The site on putative defensin-like protein 187, from Brassicaceae, posed a problem of mixed chemistry. It lay mostly on strands, where exposed aromatic and aliphatic side chains sat beside threonines, glutamates and a lysine. A binder had to cover the greasy parts closely without burying the polar groups unpartnered.

The target sequence, which may be one domain of the protein, was: MKNSSIMFVLIVVFLISSSENQKMVGEAKQCKTGWACFGEDACKEKCMAKYKGVGTVTYFPFPPETIIIYCECLYDC

The starting binder was a 122-residue nanobody (VHH): QVQLVESGGGSAQPGGSLRLSCAVSGSNFYVVALGWFRQAPGKQRELVARIFEPGGTINYADSVKGRFTISRDNGWNTVYLQSNSLKPEDSAVYYCNVNVINHEKKKLLTYWGQGTQVTVSS

Computed backbone of the complex, before any changes:
Amino acid sequence: MKNSSIMFVLIVVFLISSSENQKMVGEAKQCKTGWACFGEDACKEKCMAKYKGVGTVTYFPFPPETIIIYCECLYDC
Amino acid sequence: QVQLVESGGGSAQPGGSLRLSCAVSGSNFYVVALGWFRQAPGKQRELVARIFEPGGTINYADSVKGRFTISRDNGWNTVYLQSNSLKPEDSAVYYCNVNVINHEKKKLLTYWGQGTQVTVSS
């Protein structure tokens, strides 16, 4: 994708997220990784920079002291 | 699986020091908390110290503040407890505790070491 590399990446990332439970024949495999983070912006930024993937956050209660913000990074592997 | 190997326990005199180590091995997990608990005979297991991610926030039990220091290496493969100014009431089995999120299951899991005895003579 020439002048629309950013837009293409966003579209591909969205499609991968929408079909994460579906195995697409002839496409790259979908992998998951993750880490604790400070928020959604940090999650998306690191996932794109390291893996060119889609970052989403999940909140895990860790009682009694804290809530862990977990970045799930989906990417082609 | 996450595997935990504790070391550094043993005997000390009052006022002495011990350094506990816990090596964490395995893959496919993100470590979100590392810490130490202890249990003396006839007592409930209690938190000693714990480090959380992100940010590295540390919690200590009041009974060890100023005497014990928890730390970890940059790779989160090893957690340490530097135990100074030891007292007889610090005698207990010390357990390494690790909390992880499994990448595939997206689930918070808890692992315990087998325990290492710390004995401070009275």

Residues are numbered sequentially along each chain, not by an antibody scheme. All structures and binding effects described here were computed, and none was measured at the bench.

At the start, the binder's CDR1 lay against target residues G34 to A36 and I68. CDR2 reached the target's A36 to F38, F62, E65 and T66, while CDR3 covered its F60, F62 and Y70 and extended to T33 and E72.

## Variant 1: P54V

With P54V in CDR2, predicted affinity was higher than for the starting design. Valine lay against the target's A36, C37 and F38, just as proline had, and the binder's A33 lost touch with target F62, so the contacts alone did not explain the gain. Valine may have fitted this nonpolar patch better, or removing proline's ring may have let the backbone settle. This became the best design so far.

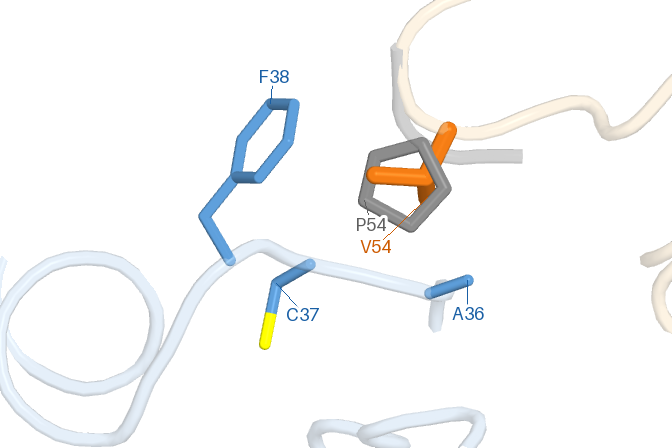
P54V is shown beside target A36, C37 and F38, with the old side chain in gray, the new one in orange and the target's residues in blue. These views use one predicted model apiece and draw its polar contacts as dashes; the discussion ignores those that don't recur across predictions.

## Variant 2: Y30R

The CDR1 edit Y30R was predicted to bind far worse than the best design so far. Tyrosine had rested on the target's W35 and A36, whereas the arginine variant could not be placed reliably. A flexible, charged side chain was probably a poor substitute for a ring on this hydrophobic surface. Y30 stayed.

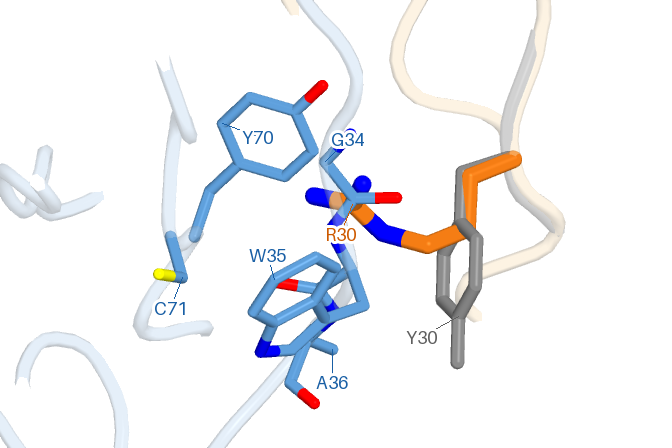
Y30R is shown near target W35, A36 and Y70, with the variant laid onto the earlier design's pose.

## Variant 3: Y30M and R50K

When Y30M in CDR1 was paired with R50K in CDR2, the modelled interface deteriorated. Methionine still covered the target's W35 and A36 and also reached its Y70. Lysine, however, made no lasting contact, where arginine had lain against target F62 and formed a salt bridge with E65. Keeping the charge had not kept the interaction.

Elsewhere, binder residues V32, A33 and I101 gained contacts while F52 and V54 lost some. Neither edit could be blamed alone, and both were dropped.

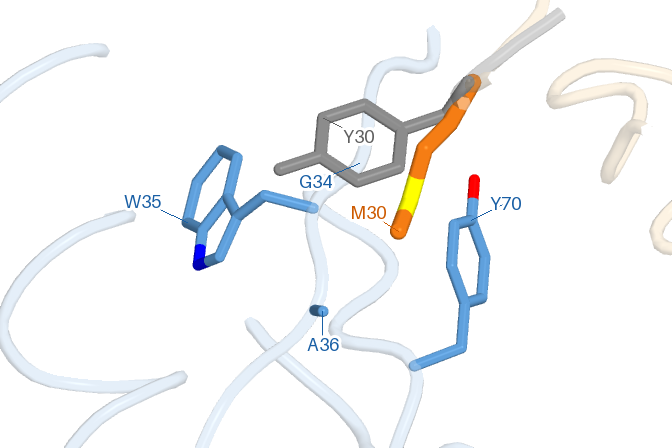
Y30M is shown with target G34, W35, A36 and Y70.

## Variant 4: V32L

Predicted affinity was far lower with V32L in CDR1. Valine had sat against the target's I68, and with leucine no dependable binding arrangement emerged. Both residues are hydrophobic, so shape was the likely issue: leucine is longer and branches further from the backbone, which a tight space may not accommodate. Valine was retained.

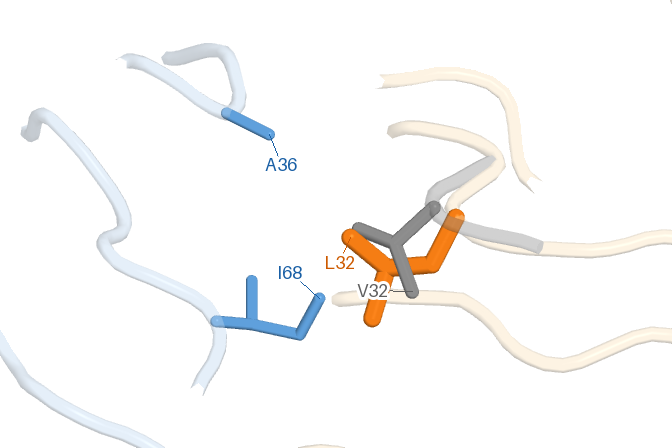
V32L is shown beside target A36 and I68.

## Variant 5: Y30M and L108N

Combining Y30M in CDR1 with L108N in CDR3 gave a design predicted to bind far worse. The binder's Y30 had covered target W35 and A36, and its L108 had spanned target F60 and F62, but the new complex was too uncertain to read contacts from. Putting a polar amide against two phenyl rings was a plausible cost, though it could not be separated from the loss of tyrosine. Both edits were discarded.

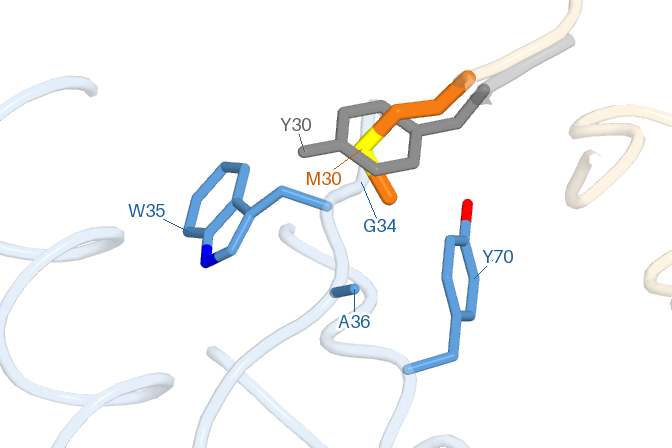
Y30M is shown near target G34, W35, A36 and Y70.

## Variant 6: R50M and K107F

R50M in CDR2 and K107F in CDR3 together left predicted affinity essentially unchanged. Methionine kept the contact with target F62 but gave up the salt bridge to E65. The binder's K107 had only grazed target F60, and phenylalanine found no consistent partner. The salt bridge therefore seemed dispensable in this combination, although the binder also sat differently on the target, which complicated the comparison. The pair was not carried forward.

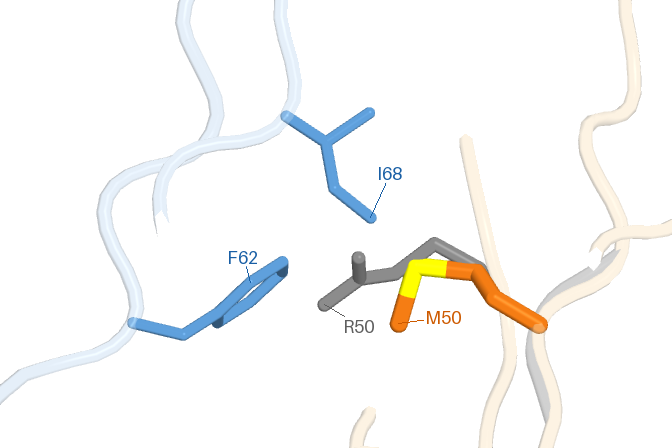
R50M is shown beside target F62 and I68, with the old binder laid onto the new pose.

## Variant 7: E53D

After E53D in CDR2, the modelled interface was about as good as before. Glutamate and aspartate each only brushed the target's A36, and the binder's R50 added some packing against target E65. Shortening a peripheral side chain while keeping its charge apparently mattered little. E53 remained.

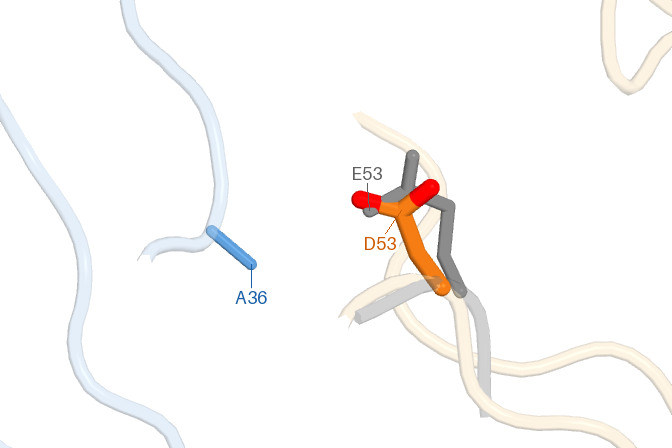
E53D is shown next to target A36.

## Variant 8: F52L

The CDR2 edit F52L lowered predicted affinity. Phenylalanine had touched four target residues, F62, E65, T66 and I68, of which leucine reached only F62. A renewed contact between binder A33 and target F62 did not make up the difference. The broad ring probably bridged a surface that a smaller aliphatic group could not cover, and F52 was kept.

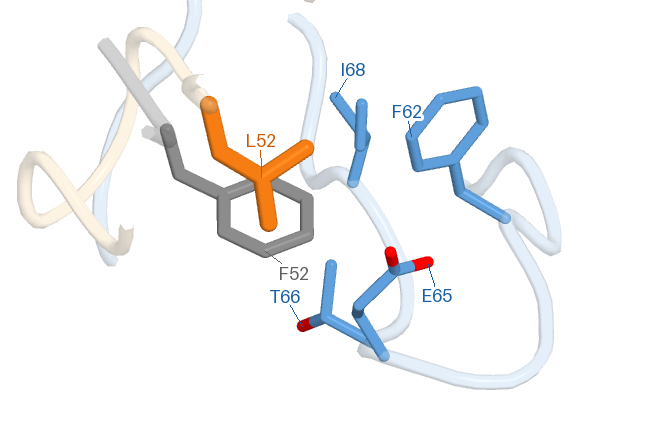
F52L is shown with target F62, E65, T66 and I68.

## Variant 9: I101F and E104D

A design carrying two CDR3 edits, I101F and E104D, was predicted to bind worse. Phenylalanine met the same target rings as isoleucine, F60 and Y70, while aspartate lost glutamate's faint contact with target K32. The binder's Y30 and R50 even gained packing, against target Y70 and E65 respectively. These contacts offered no clear explanation, though the bulkier ring may have fitted less well. Neither edit was adopted.

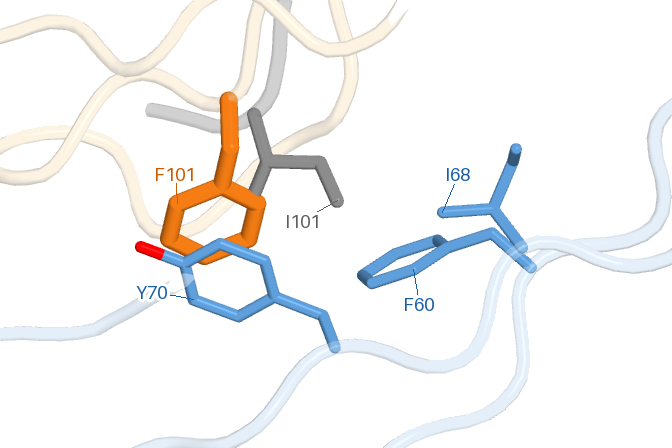
I101F is shown among target F60, I68 and Y70.

## Variant 10: I101E

With I101E alone in CDR3, the modelled interface deteriorated sharply. Isoleucine had nestled against the target's F60 and Y70, and the glutamate variant settled into no convincing position. Burying a carboxylate among aromatic rings means stripping away its water without supplying a countercharge, which probably accounted for the loss. I101 stayed.

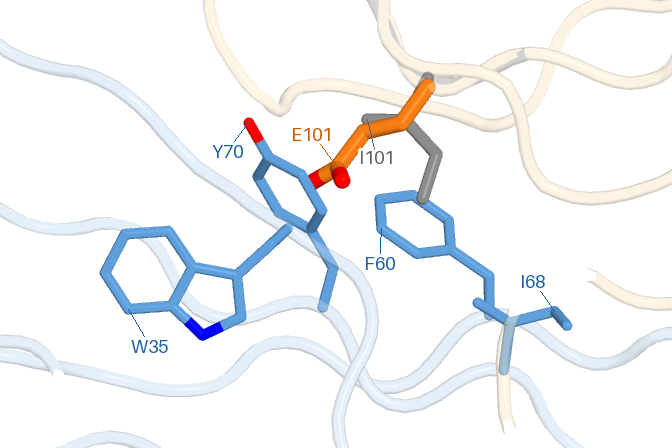
I101E is shown near target F60, I68 and Y70, with the variant laid onto the earlier design's pose.

## Variant 11: N99R

Predicted affinity fell when N99R was introduced in CDR3. Arginine touched the target's F62, as asparagine had, but the binder's L108 lost its contact with that ring while A33 gained one. Several binder side chains shared target F62, so a long, charged newcomer may have crowded a useful neighbour away. The edit was set aside.

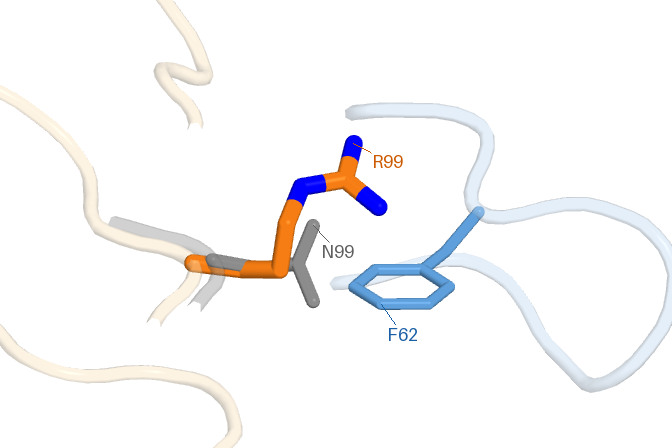
N99R is shown against target F62.

## Variant 12: N59K and L108F

N59K in CDR2 together with L108F in CDR3 was predicted to bind worse. Where asparagine had scarcely reached target E65, lysine packed against it and formed a salt bridge. Phenylalanine, meanwhile, kept target F62 but lost the F60 contact that leucine had made. One reading is that an exposed ion pair was worth less than the lost packing, but the edits were not tested separately. Both were dropped.

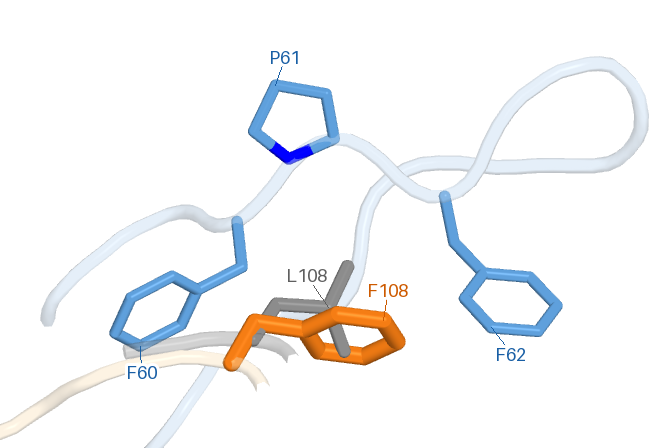
L108F is shown beside target F60, P61 and F62.

## Variant 13: V32W and N99T

For V32W in CDR1 with N99T in CDR3, predicted affinity was much lower. The binder's V32 had touched target I68 and its N99 target F62, and no trustworthy complex was obtained once both were replaced. Since leucine alone had fared badly at position 32, the far larger tryptophan was the natural suspect, although threonine may have contributed. The best design so far stood.

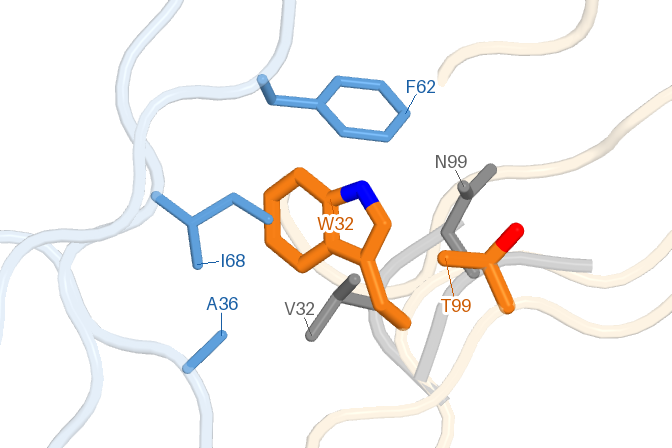
V32W and N99T are shown near target A36, F62 and I68.

## Variant 14: Y30F and V54W

The modelled interface deteriorated with Y30F in CDR1 and V54W in CDR2. The original residues had jointly covered the target from W35 to F38, whereas the variant's placement was too doubtful to assign contacts. Tryptophan may have been too large for the patch at target A36 to F38, or the tyrosine hydroxyl may have been missed. Neither edit was kept.

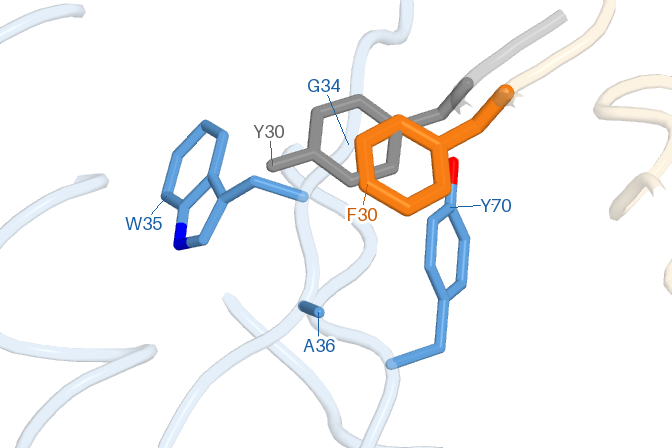
Y30F is shown near target G34, W35, A36 and Y70.

## Variant 15: R50F

R50F in CDR2 was predicted to bind worse. Phenylalanine retained the contact with target F62, but the salt bridge to E65 disappeared and the binder adopted another orientation. The methionine in variant 6 had also lacked that bridge without a net penalty, so charge may not have been the whole story. A rigid ring perhaps fitted less easily than a flexible chain. R50 remained.

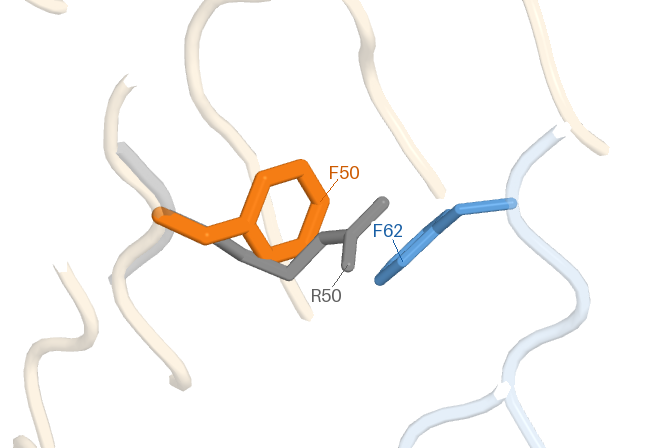
R50F is shown beside target F62, with the old binder laid onto the new pose.

## Variant 16: G55L

Making the CDR2 edit G55L reduced predicted affinity. Leucine packed against the target's F38, which glycine had hardly reached, but binder V54 lost target C37 and binder L108 lost target F60. The added bulk, or the loss of glycine's backbone freedom, may have shifted the binder enough to loosen existing contacts. Glycine was retained.

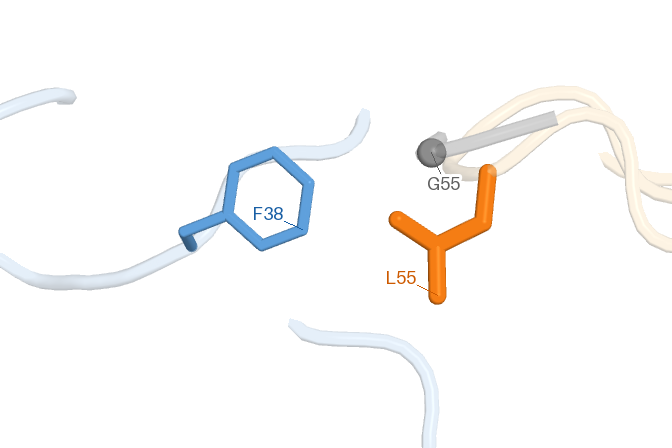
G55L is shown next to target F38.

## Variant 17: H103R

With H103R in CDR3, the modelled interface improved. Histidine had lain against the target's T33 and G34 and hydrogen-bonded to its Y70. Arginine kept the T33 contact and exchanged the Y70 bond for one to the backbone of G34. Its longer reach and multiple donor groups probably suited the exposed backbone of this strand. The design, now carrying P54V and H103R, became the best design so far.

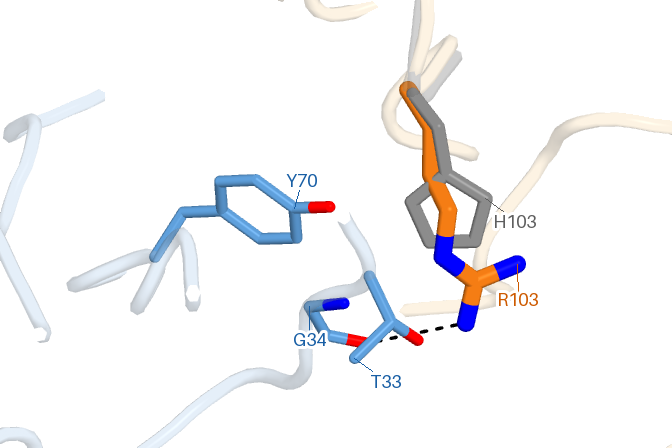
H103R is shown with target T33, G34 and Y70.

## Variant 18: V54L and K107E

Adding V54L in CDR2 and K107E in CDR3 raised predicted affinity. Leucine covered the same target residues as valine, A36, C37 and F38, and glutamate, like lysine, only skimmed target F60.

The new contacts appeared elsewhere. The binder's Y30 gained a hydrogen bond to the backbone of target A36 and packing against target Y70, and its R103 gained a hydrogen bond to target T33. Leucine may have seated the binder more snugly, but the charge reversal could also have contributed. Both edits were carried forward.

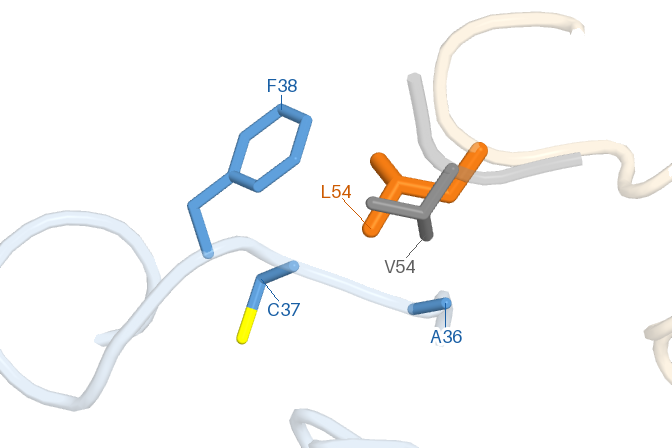
V54L is shown against target A36, C37 and F38.

## Variant 19: Y30M and L54V

Y30M in CDR1 with the CDR2 reversion L54V was predicted to bind worse than the best design so far. Methionine kept target W35 and A36 but lost the Y70 contact and the hydrogen bond to the A36 backbone. Valine touched the same residues as leucine, and binder R103 lost its hydrogen bond to target T33. The contacts gained in variant 18 had thus vanished, though either edit could have been responsible. Both were dropped.

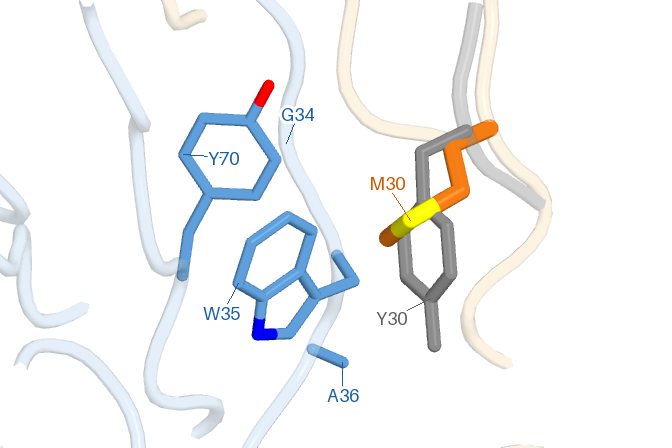
Y30M is shown beside target G34, W35, A36 and Y70.

## What the target wanted

The best design overall was variant 18, which differed from the start by P54L, H103R and K107E. It was predicted to bind far better than the starting nanobody, with moderate confidence in the modelled interface.

Its sequence was: QVQLVESGGGSAQPGGSLRLSCAVSGSNFYVVALGWFRQAPGKQRELVARIFELGGTINYADSVKGRFTISRDNGWNTVYLQSNSLKPEDSAVYYCNVNVINREKKELLTYWGQGTQVTVSS

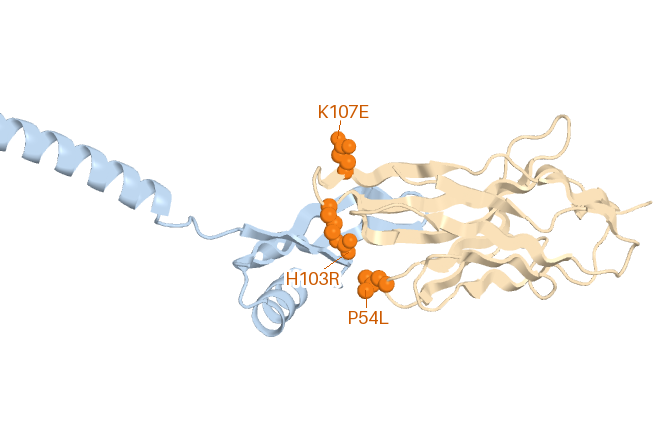
The whole final complex is shown with the target in pale blue, the binder in pale orange and the side chains that differ from the start as orange spheres.

The predictions favored closely sized side chains over the target's hydrophobic surface. On the binder, that meant a small valine at 32 against target I68, a broad phenylalanine at 52 across target F62 to I68, and a medium aliphatic residue at 54 on target A36 to F38. Binder I101 and L108, with the compact N99, covered the target's F60, F62 and Y70. Tyrosine at 30 offered both a ring for target W35 and a hydrogen bond to A36, and every variant replacing it did worse, though most carried a second edit.

Around that core, the predictions favored arginine at 103 for hydrogen bonds to target T33 and G34. The best design also held salt bridges from binder R50 to target E65 and from binder K106 to target E72, plus a backbone hydrogen bond from binder E104 to target K32. The first bridge appeared replaceable in one combination, and the second was never probed.

The models argued against charge at binder positions 30 and 101, extra bulk at 32, 55 and 99, and a smaller side chain at 52. A new contact often came with the loss of an existing one, so the predictions favored edits that preserved the packing of neighbouring residues.